A tyrosine on one strand of the target stood out at this site, its ring flanked by heavy-chain side chains. The target was a CheY-like response regulator receiver domain from Euryarchaeota, and the binder was an antibody Fv. Every structure and outcome here was computed, and none was measured in an assay.

The target: MAEHKGDVMIVDDDAHVRIAVKTILSDAGFHIISADSGGQCIDLLKKGFSGVVLLDIMMPGMDGWDTIRAILDNSLEQGIAIVMLTAKNAPDAKMIGLQEYVVDYITKPFDNEDLIEKTTFFMGFVRNQTGNGTTTE

The starting antibody: VH: EVQLVESGGGLVQPGGSLRLSCAASGFTLSSYHIHWVRQAPGKGLEWVASIRSDIGITSYADSVKGRFTISADTSKNTAYLQMNSLRAEDTAVYYCARRENQALAYWGQGTLVTVSS VL: DIQMTQSPSSLSASVGDRVTITCRASQSIYSFYAWYQQKPGKAPKLLIYSATTLQSGVPSRFSGSRSGTDFTLTISSLQPEDFATYYCQQGLPLRATFGQGTKVEIK

Co-folded model of the target and the binder:
């Protein structure tokens, strides 16, 4: 019971999105922390967060791509998997050279099962990227 | 049922151009990463380009940057590879594939491109 | 930039043999590993994704393992239909990098 499936950070300036993600993923057994900005995301990463980061692209001031740049500039990319949340299909010049650091994309509004499946998959990836593994069926 | 069908291959002279098509059925192409992978005769697999068109993201291998352009038409559920300034070393079977679980799970049959004078 | 070094480039084996093919990635940040089988004139077929997970419909004689940046495909008892070329692949979010391939031939 005290054990959880892993740590998730939701980074989105929209409180409704943060509440929805927390509800969906907490019900699925994850532990969720929230950041309302890219700056807060960086602060939480510096405190040693590891796990899945669900990162909104469209945030005021420091957007999702700016946040990825800051993660790299501070050498905080170890031990996390970044999944971008997007409501738009407008290209953004800021993403040039940063796309390689994003493991997947989820469009808003979320499909609950898609959110859970992707979070589960990338949590497994995060746990395995520093360890050894052998096939089990 | 997920299917990918490549077309548009053929014989072309060096410096020429050709456009390949990857027609998708059984899924909405724009919601998935679609990849082009090529294989020269008797050689291994070489990744070429990818697109996720609902969010407008593309990527290219260094060997084709500036010469090839990947695109999609969502109304036709089809991805394209525009190949310009073709060289003999571009001769290959070109496959399109759909990414799932971080691997290329679905492949088309391939279309042959021959660059020869 | 990730390099995939696959070995051996070819091997000869008999039906029933245990076959092992190895790939080494130059680095493993954001590394997703897969194995493919390809027969002449056919498209590649996914066998294993995420280094160790068997694709649906693939026989259980195929298995994958990982030790750091070393990735192994094992065929526990080679069957006549397993004579093919095998590729490892490292999939970054928007890229794929293939090993050079291993041809498994009849001894």
């Amino acid at each position: 019971m005290a054990e959880h499936k892993g740590d998730v950070m939701i980074v989105d300036d929209d409180a409704h999105v943060r509440i929805a993600v927390k509800t969906i993923l907490s019900d699925a057994g994850f532990h969720i922390i929230s950041a309302d900005s890219g700056g807060q995301c960086i602060d939480l990463l510096k405190k040693g967060f590891s796990g899945v980061v669900l990162l909104d692209i469209m945030m005021p001031g420091m957007d999702g791509w700016d946040t990825i740049r800051a993660i790299l500039d501070n050498s905080l990319e170890q031990g996390i998997a970044i999944v971008m949340l997007t409501a738009k299909n407008a290209p953004d010049a800021k993403m040039i050279g940063l796309q390689e650091y994003v493991v997947d994309y989820i469009t808003k509004p979320f499909d609950n099962e898609d959110l859970i499946e992707k979070t589960t998959f990338f949590m497994g990836f995060v746990r395995n990227q520093t360890g050894n593994g052998t096939t089990t069926e | 049922e997920v299917q990918l069908v490549e077309s548009g291959g053929g014989l072309v002279q060096p410096g020429g151009s050709l456009r390949l098509s990857c027609a998708a059925s059984g899924f909405t192409l724009s919601s998935y990463h679609i990849h082009w992978v090529r294989q020269a005769p008797g050689k291994g697999l070489e990744w070429v380009a990818s697109i996720r068109s609902d969010i407008g993201i593309t990527s290219y291998a260094d060997s084709v940057k500036g010469r090839f352009t990947i695109s999609a038409d969502t109304s036709k559920n089809t991805a394209y590879l525009q190949m310009n300034s073709l060289r003999a070393e571009d001769t290959a079977v070109y496959y399109c594939a759909r990414r799932e679980n971080q691997a290329l799970a679905y492949w088309g049959q391939g279309t042959l491109v021959t660059v020869s004078s | 930039d990730i390099q995939m070094t696959q070995s051996p480039s070819s091997l000869s084996a008999s039906v029933g043999d245990r076959v092992t093919i190895t790939c080494r990635a130059s680095q493993s940040i954001y590394s997703f590993y897969a194995w493919y089988q390809q027969k002449p004139g056919k498209a590649p077929k996914l066998l294993i994704y995420s280094a160790t997970t068997l694709q649906s419909g693939v026989p259980s004689r195929f298995s994958g393992s990982r030790s750091g940046t070393d990735f192994t495909l094992t065929i526990s008892s080679l069957q006549p239909e397993d004579f093919a070329t095998y590729y490892c692949q490292q999939g970054l979010p928007l890229r794929a990098t293939f090993g050079q391939g291993t041809k498994v031939e009849i001894k």

Numbering ran sequentially along each chain. I'll label antibody residues heavy or light; the others belong to the target.

That tyrosine was Tyr105, and heavy His33, Ile55 and Ile57 rested against it. Next door, Asp104 formed a salt bridge with heavy Arg52. Heavy CDR3 and light CDR1 covered a hydrophobic patch of Val103 and the helical residues Phe121, Phe122 and Phe125. Each mutant was compared with the template, meaning the best design so far.

## Light Y30S

We began with light Y30S, and predicted affinity was lower. Light Tyr30, in CDR1, had hydrogen-bonded to the Glu77 backbone and lain against Tyr101, Val103 and Phe125. Serine was perhaps too short to cover that surface, though the mutant gave no reliable pose to inspect.

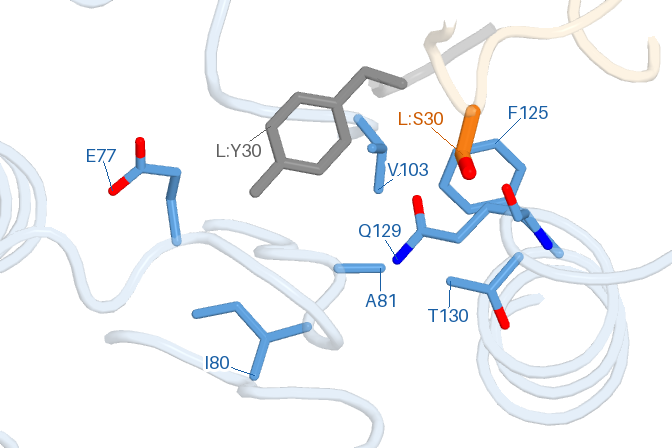
Light Y30S overlaid on the template's pose near Glu77, Val103 and Phe125, with the old side chain gray, the new one orange and target residues blue. The close-ups each come from a single predicted structure, whose polar contacts are dashed; the description keeps to bonds found in a majority of the models.

## Light Y30N

With light Y30N, computed binding was about unchanged. Asparagine kept only the Phe125 contact, and light Thr52 lost touch with Thr135. So neither the ring nor its hydrogen bond seemed indispensable, though the contacts left unclear how asparagine compensated. The template kept tyrosine.

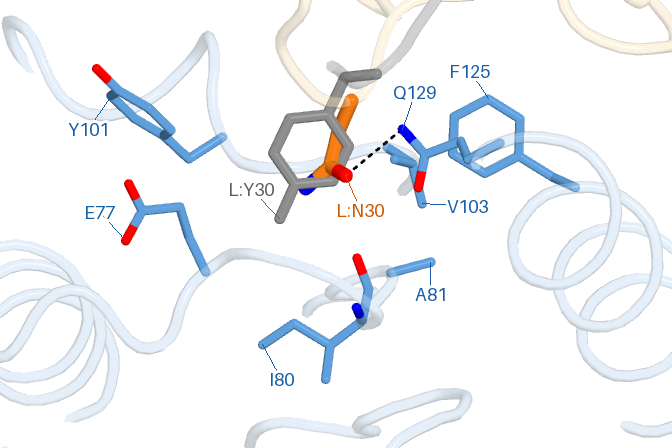
Light Y30N with Glu77, Tyr101, Val103 and Phe125.

## Light P93W

Light P93W came out behind in the prediction. The CDR3 proline had sat against Val102 and Val103, and with tryptophan the model found no convincing placement. A bulky indole may have crowded the valines, or the loop may have needed proline's rigidity.

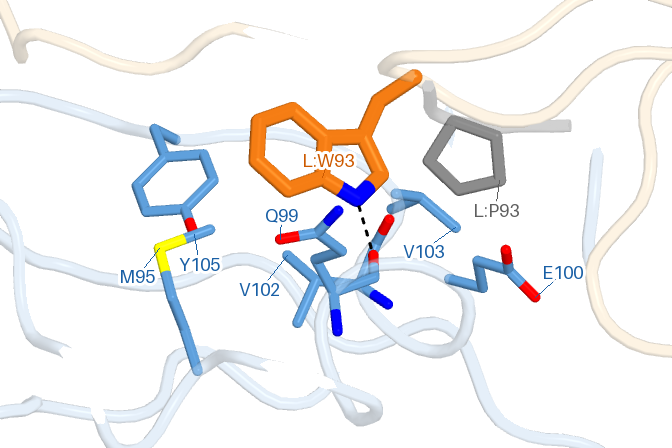
Light P93W near Val102 and Val103.

## Heavy H33F

For heavy H33F, predicted affinity was much higher. Both the old and new CDR1 rings leaned on Tyr105, and now heavy Arg52 did too. Phenylalanine, less polar than histidine and cheaper to strip of water, plausibly made a better partner for the tyrosine ring. This mutant became the template.

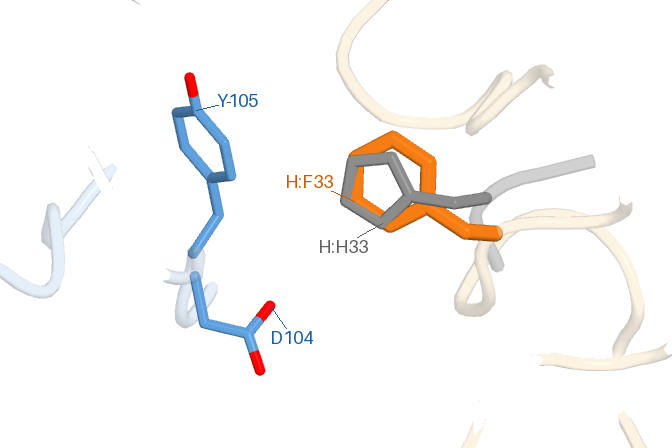
Heavy H33F beside Asp104 and Tyr105.

## Heavy Q102G

Computed binding went down with heavy Q102G. In the template, this CDR3 glutamine hydrogen-bonded to the Val103 backbone and pressed against Phe121 and Phe122, whereas glycine only grazed Phe121. Elsewhere, heavy Ile55 reached Thr86, and light Leu92 replaced light Pro93 against Glu100. Those shifts apparently could not replace a side chain serving both polar and nonpolar partners.

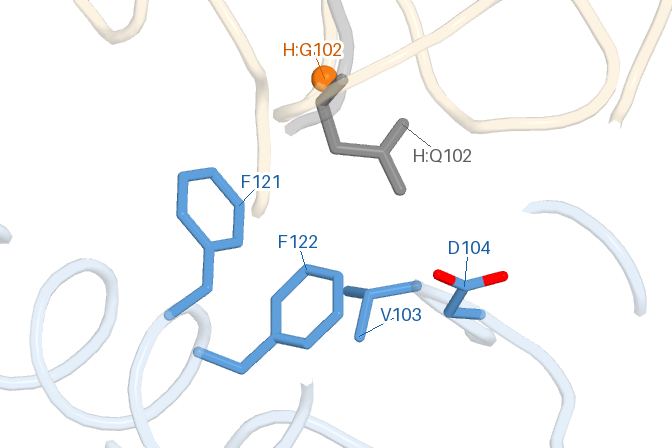
Heavy Q102G with Val103, Phe121 and Phe122.

## Heavy D54L

Heavy D54L fell far behind in the prediction. The CDR2 aspartate had shared a backbone-to-backbone hydrogen bond with Asn89, and the mutant had no trustworthy pose. Leucine has the same backbone groups, so that bond alone was no explanation. Perhaps aspartate helped hold the loop in shape.

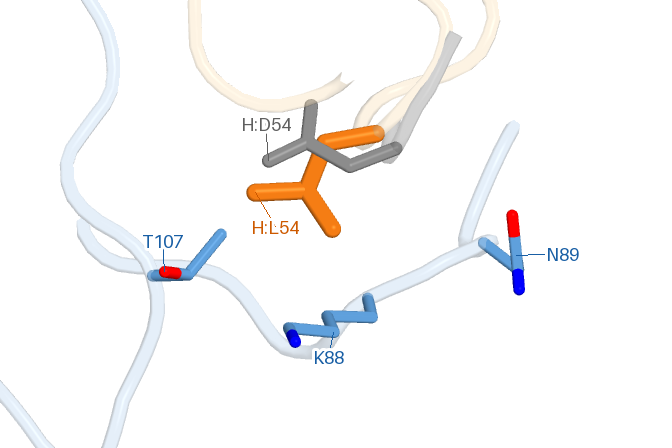
Heavy D54L superimposed on the template's pose near Lys88, Asn89 and Thr107.

## Light A96F

Light A96F came out ahead in the prediction. Neither alanine nor phenylalanine at this CDR3 position touched the target consistently, so look at the other residues. Heavy Ile55 gained Thr86, light Ile29 gained Gln78 and light Leu94 gained Glu100, while heavy Ile57 let go of Met95. The ring may have filled space within the antibody and repositioned its loops. This became the template, carrying heavy H33F along.

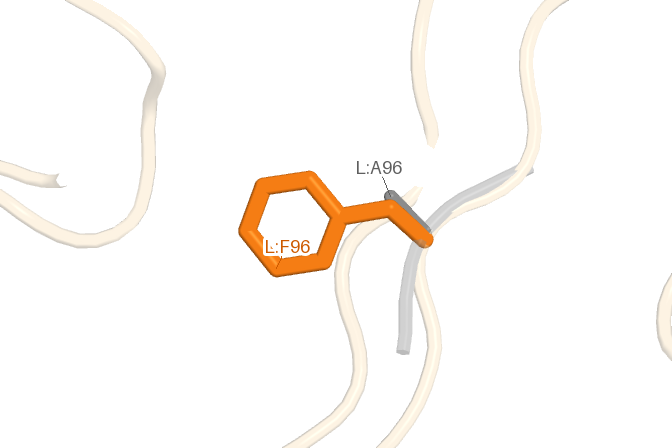
Light A96F, with no target residue close enough to be drawn.

## Light S50Y

Predicted affinity was much lower for light S50Y. The CDR2 serine had just brushed Phe121, and you might expect a tyrosine to stack there. But no dependable pose emerged, so my guess is that the ring lacked room beside the helix.

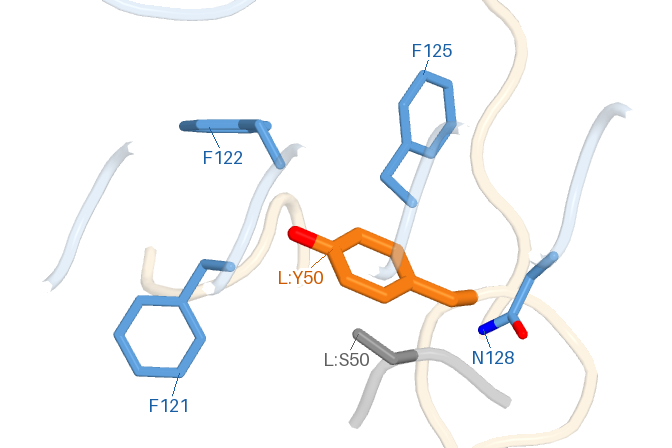
Light S50Y near Phe121, Phe122 and Phe125.

## Heavy E100Q

Heavy E100Q finished roughly level in the prediction. The CDR3 glutamate had no lasting target contact, while glutamine hydrogen-bonded to Glu117. An amide can donate to a carboxylate, but the bond may merely have replaced one to water. The template stayed as it was.

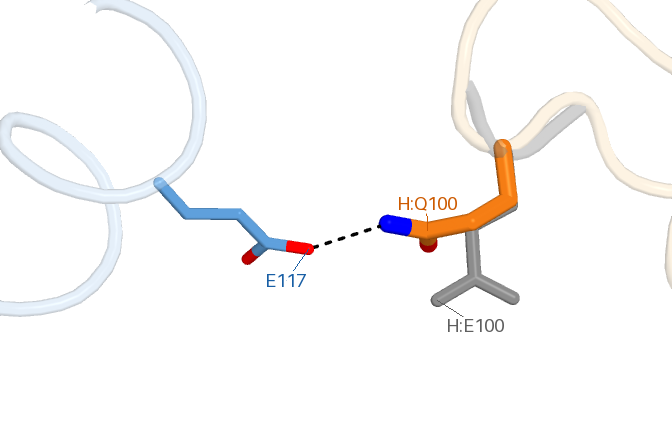
Heavy E100Q beside Glu117.

## Heavy I57M

With heavy I57M, computed binding went down sharply. Isoleucine, in CDR2, had touched only Tyr105; methionine kept that and added Met95 and Gln99. Light Pro93 also gained Val103, but light Ile29 lost Glu77 and Gln78. Notice that a longer reach did not help. Replacing the compact, branched side chain may have shifted how the whole antibody sat.

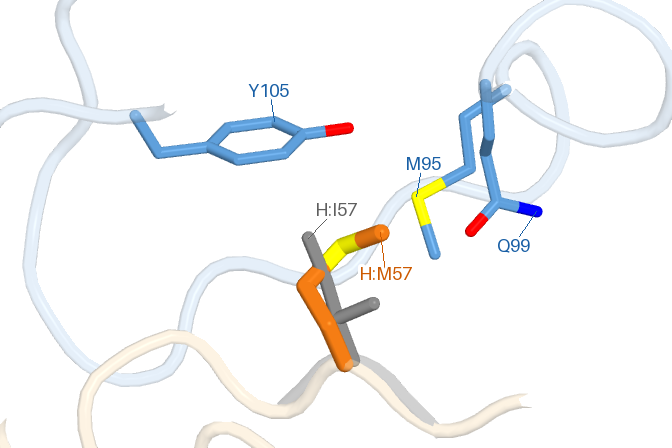
Heavy I57M with Met95, Gln99 and Tyr105.

## Heavy Q102Y

Heavy Q102Y left predicted affinity far lower. Glutamine had fitted against Phe121 and Phe122 while bonding to the Val103 backbone, and the tyrosine mutant could not be placed with confidence. Taken with glycine, this suggested a spot suited to glutamine's particular size and amide, despite the aromatic surroundings.

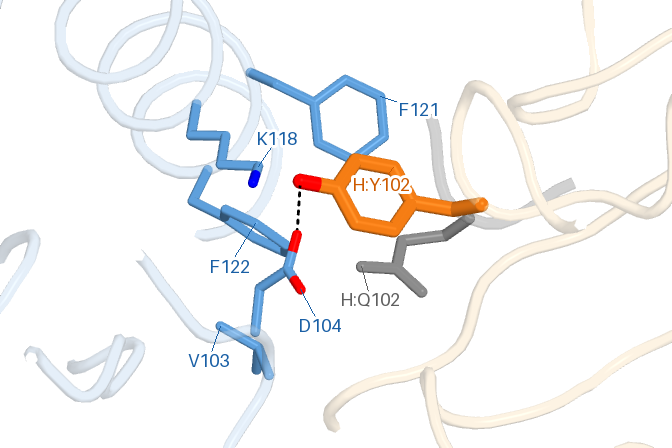
Heavy Q102Y near Val103, Phe121 and Phe122.

## Light T52S

Computed binding held about steady with light T52S. The CDR2 threonine had rested on Thr134 in the target's tail, and serine, a methyl group smaller, made no persistent contact. That peripheral touch seemed to matter little. Threonine stayed in the template.

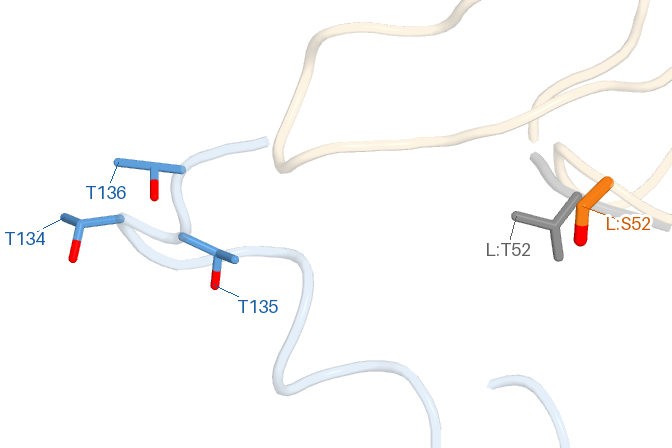
Light T52S near Thr134, Thr135 and Thr136.

## Heavy G56R

In the prediction, heavy G56R came out far behind. The CDR2 glycine had no stable target contact. Arginine reached Asn89, but light Ile29 lost Glu77 and light Leu94 lost Glu100. Glycine permits backbone angles that other residues resist, so the mutation may have distorted the loop beside Tyr105.

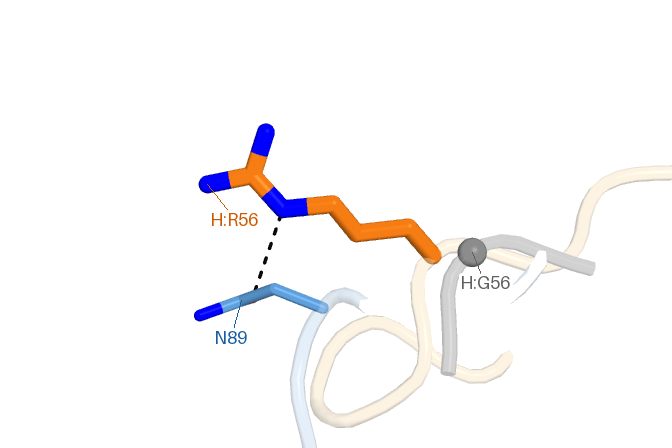
Heavy G56R next to Asn89.

## Light I29M

Predicted affinity was essentially the same with light I29M. The CDR1 isoleucine had lain against Glu77 and Gln78, and methionine kept only Glu77. This polar edge appeared to tolerate either aliphatic side chain, and the template retained isoleucine.

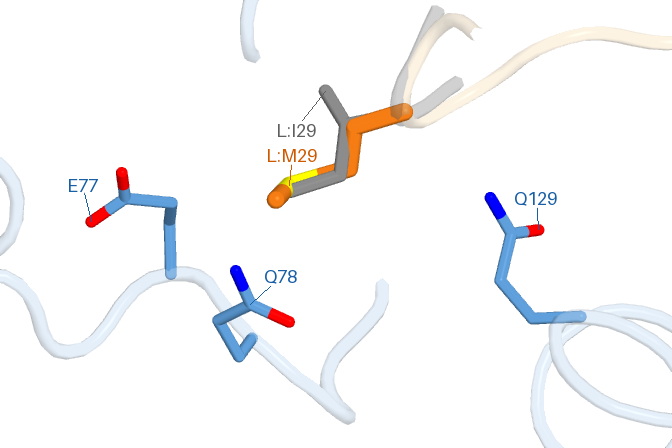
Light I29M with Glu77 and Gln78.

## Light Y30F

Light Y30F sent computed binding down. Without the hydroxyl, the ring touched Glu77 and Tyr101 but lost the hydrogen bond, along with Val103 and Phe125. Light Ile29 also came away from Glu77 and Gln78. Recall that asparagine, on an earlier template, had held level without that bond. Keeping Phe125, as tyrosine and asparagine both did, may have mattered more.

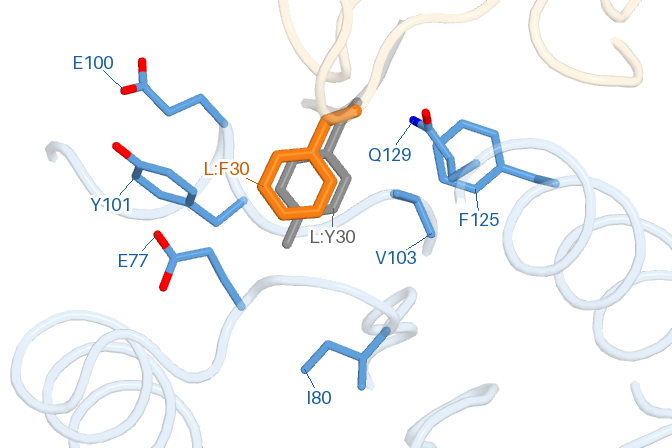
Light Y30F with Glu77, Tyr101, Val103 and Phe125.

## Heavy I57F

For heavy I57F, predicted affinity was much lower. Isoleucine had rested on Tyr105, but phenylalanine left it and merely skimmed Gln99. Light Ile29 lost Gln78, light Tyr30 lost Val103 and light Leu94 lost Glu100. As with methionine, a longer side chain here seemed to unsettle the light chain's contacts.

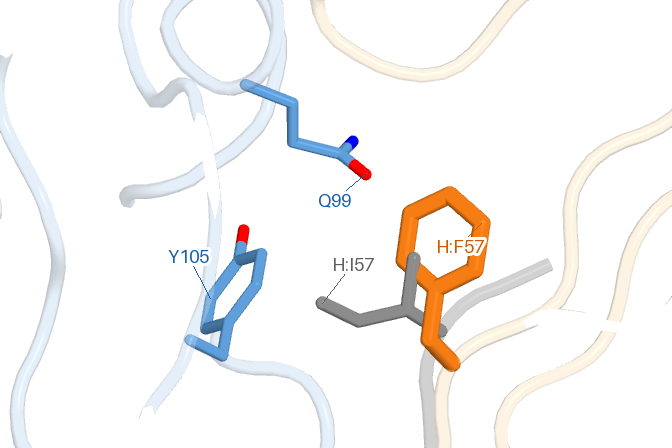
Heavy I57F near Gln99 and Tyr105.

## What this target wanted

The best design carried heavy H33F and light A96F. It came out far ahead of the start in the prediction, with moderate confidence in the modelled interface.

Its sequence: VH: EVQLVESGGGLVQPGGSLRLSCAASGFTLSSYFIHWVRQAPGKGLEWVASIRSDIGITSYADSVKGRFTISADTSKNTAYLQMNSLRAEDTAVYYCARRENQALAYWGQGTLVTVSS VL: DIQMTQSPSSLSASVGDRVTITCRASQSIYSFYAWYQQKPGKAPKLLIYSATTLQSGVPSRFSGSRSGTDFTLTISSLQPEDFATYYCQQGLPLRFTFGQGTKVEIK

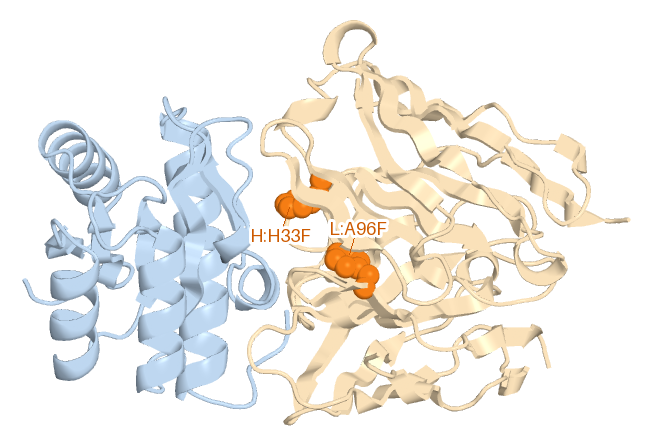
The final complex, with the target pale blue, the antibody pale orange and the side chains that differ from the start as orange spheres.

So what should you take away? Around Tyr105, the predictions favored phenylalanine at heavy 33 and compact isoleucine at heavy 57, with heavy Asp54 and Gly56 left in place. On the hydrophobic patch they favored glutamine at heavy 102 and tyrosine at light 30, where asparagine was also tolerated. Light CDR3 did best with proline at 93 and phenylalanine at 96, the latter apparently acting indirectly.

Heavy Arg52 against Asp104 and Tyr105, heavy Ile55 against Tyr105 and light Phe32 across the patch also carried the modelled interface, though none was mutated. Conservative swaps at light 29, light 52 and heavy 100 made little predicted difference.

The predictions argued against bulkier side chains at heavy 54, 56, 57 and 102 or light 50 and 93, against trimming heavy 102 to glycine, and against serine or phenylalanine at light 30. They favored a close fit around Tyr105 and the phenylalanine patch over simply reaching for more contacts.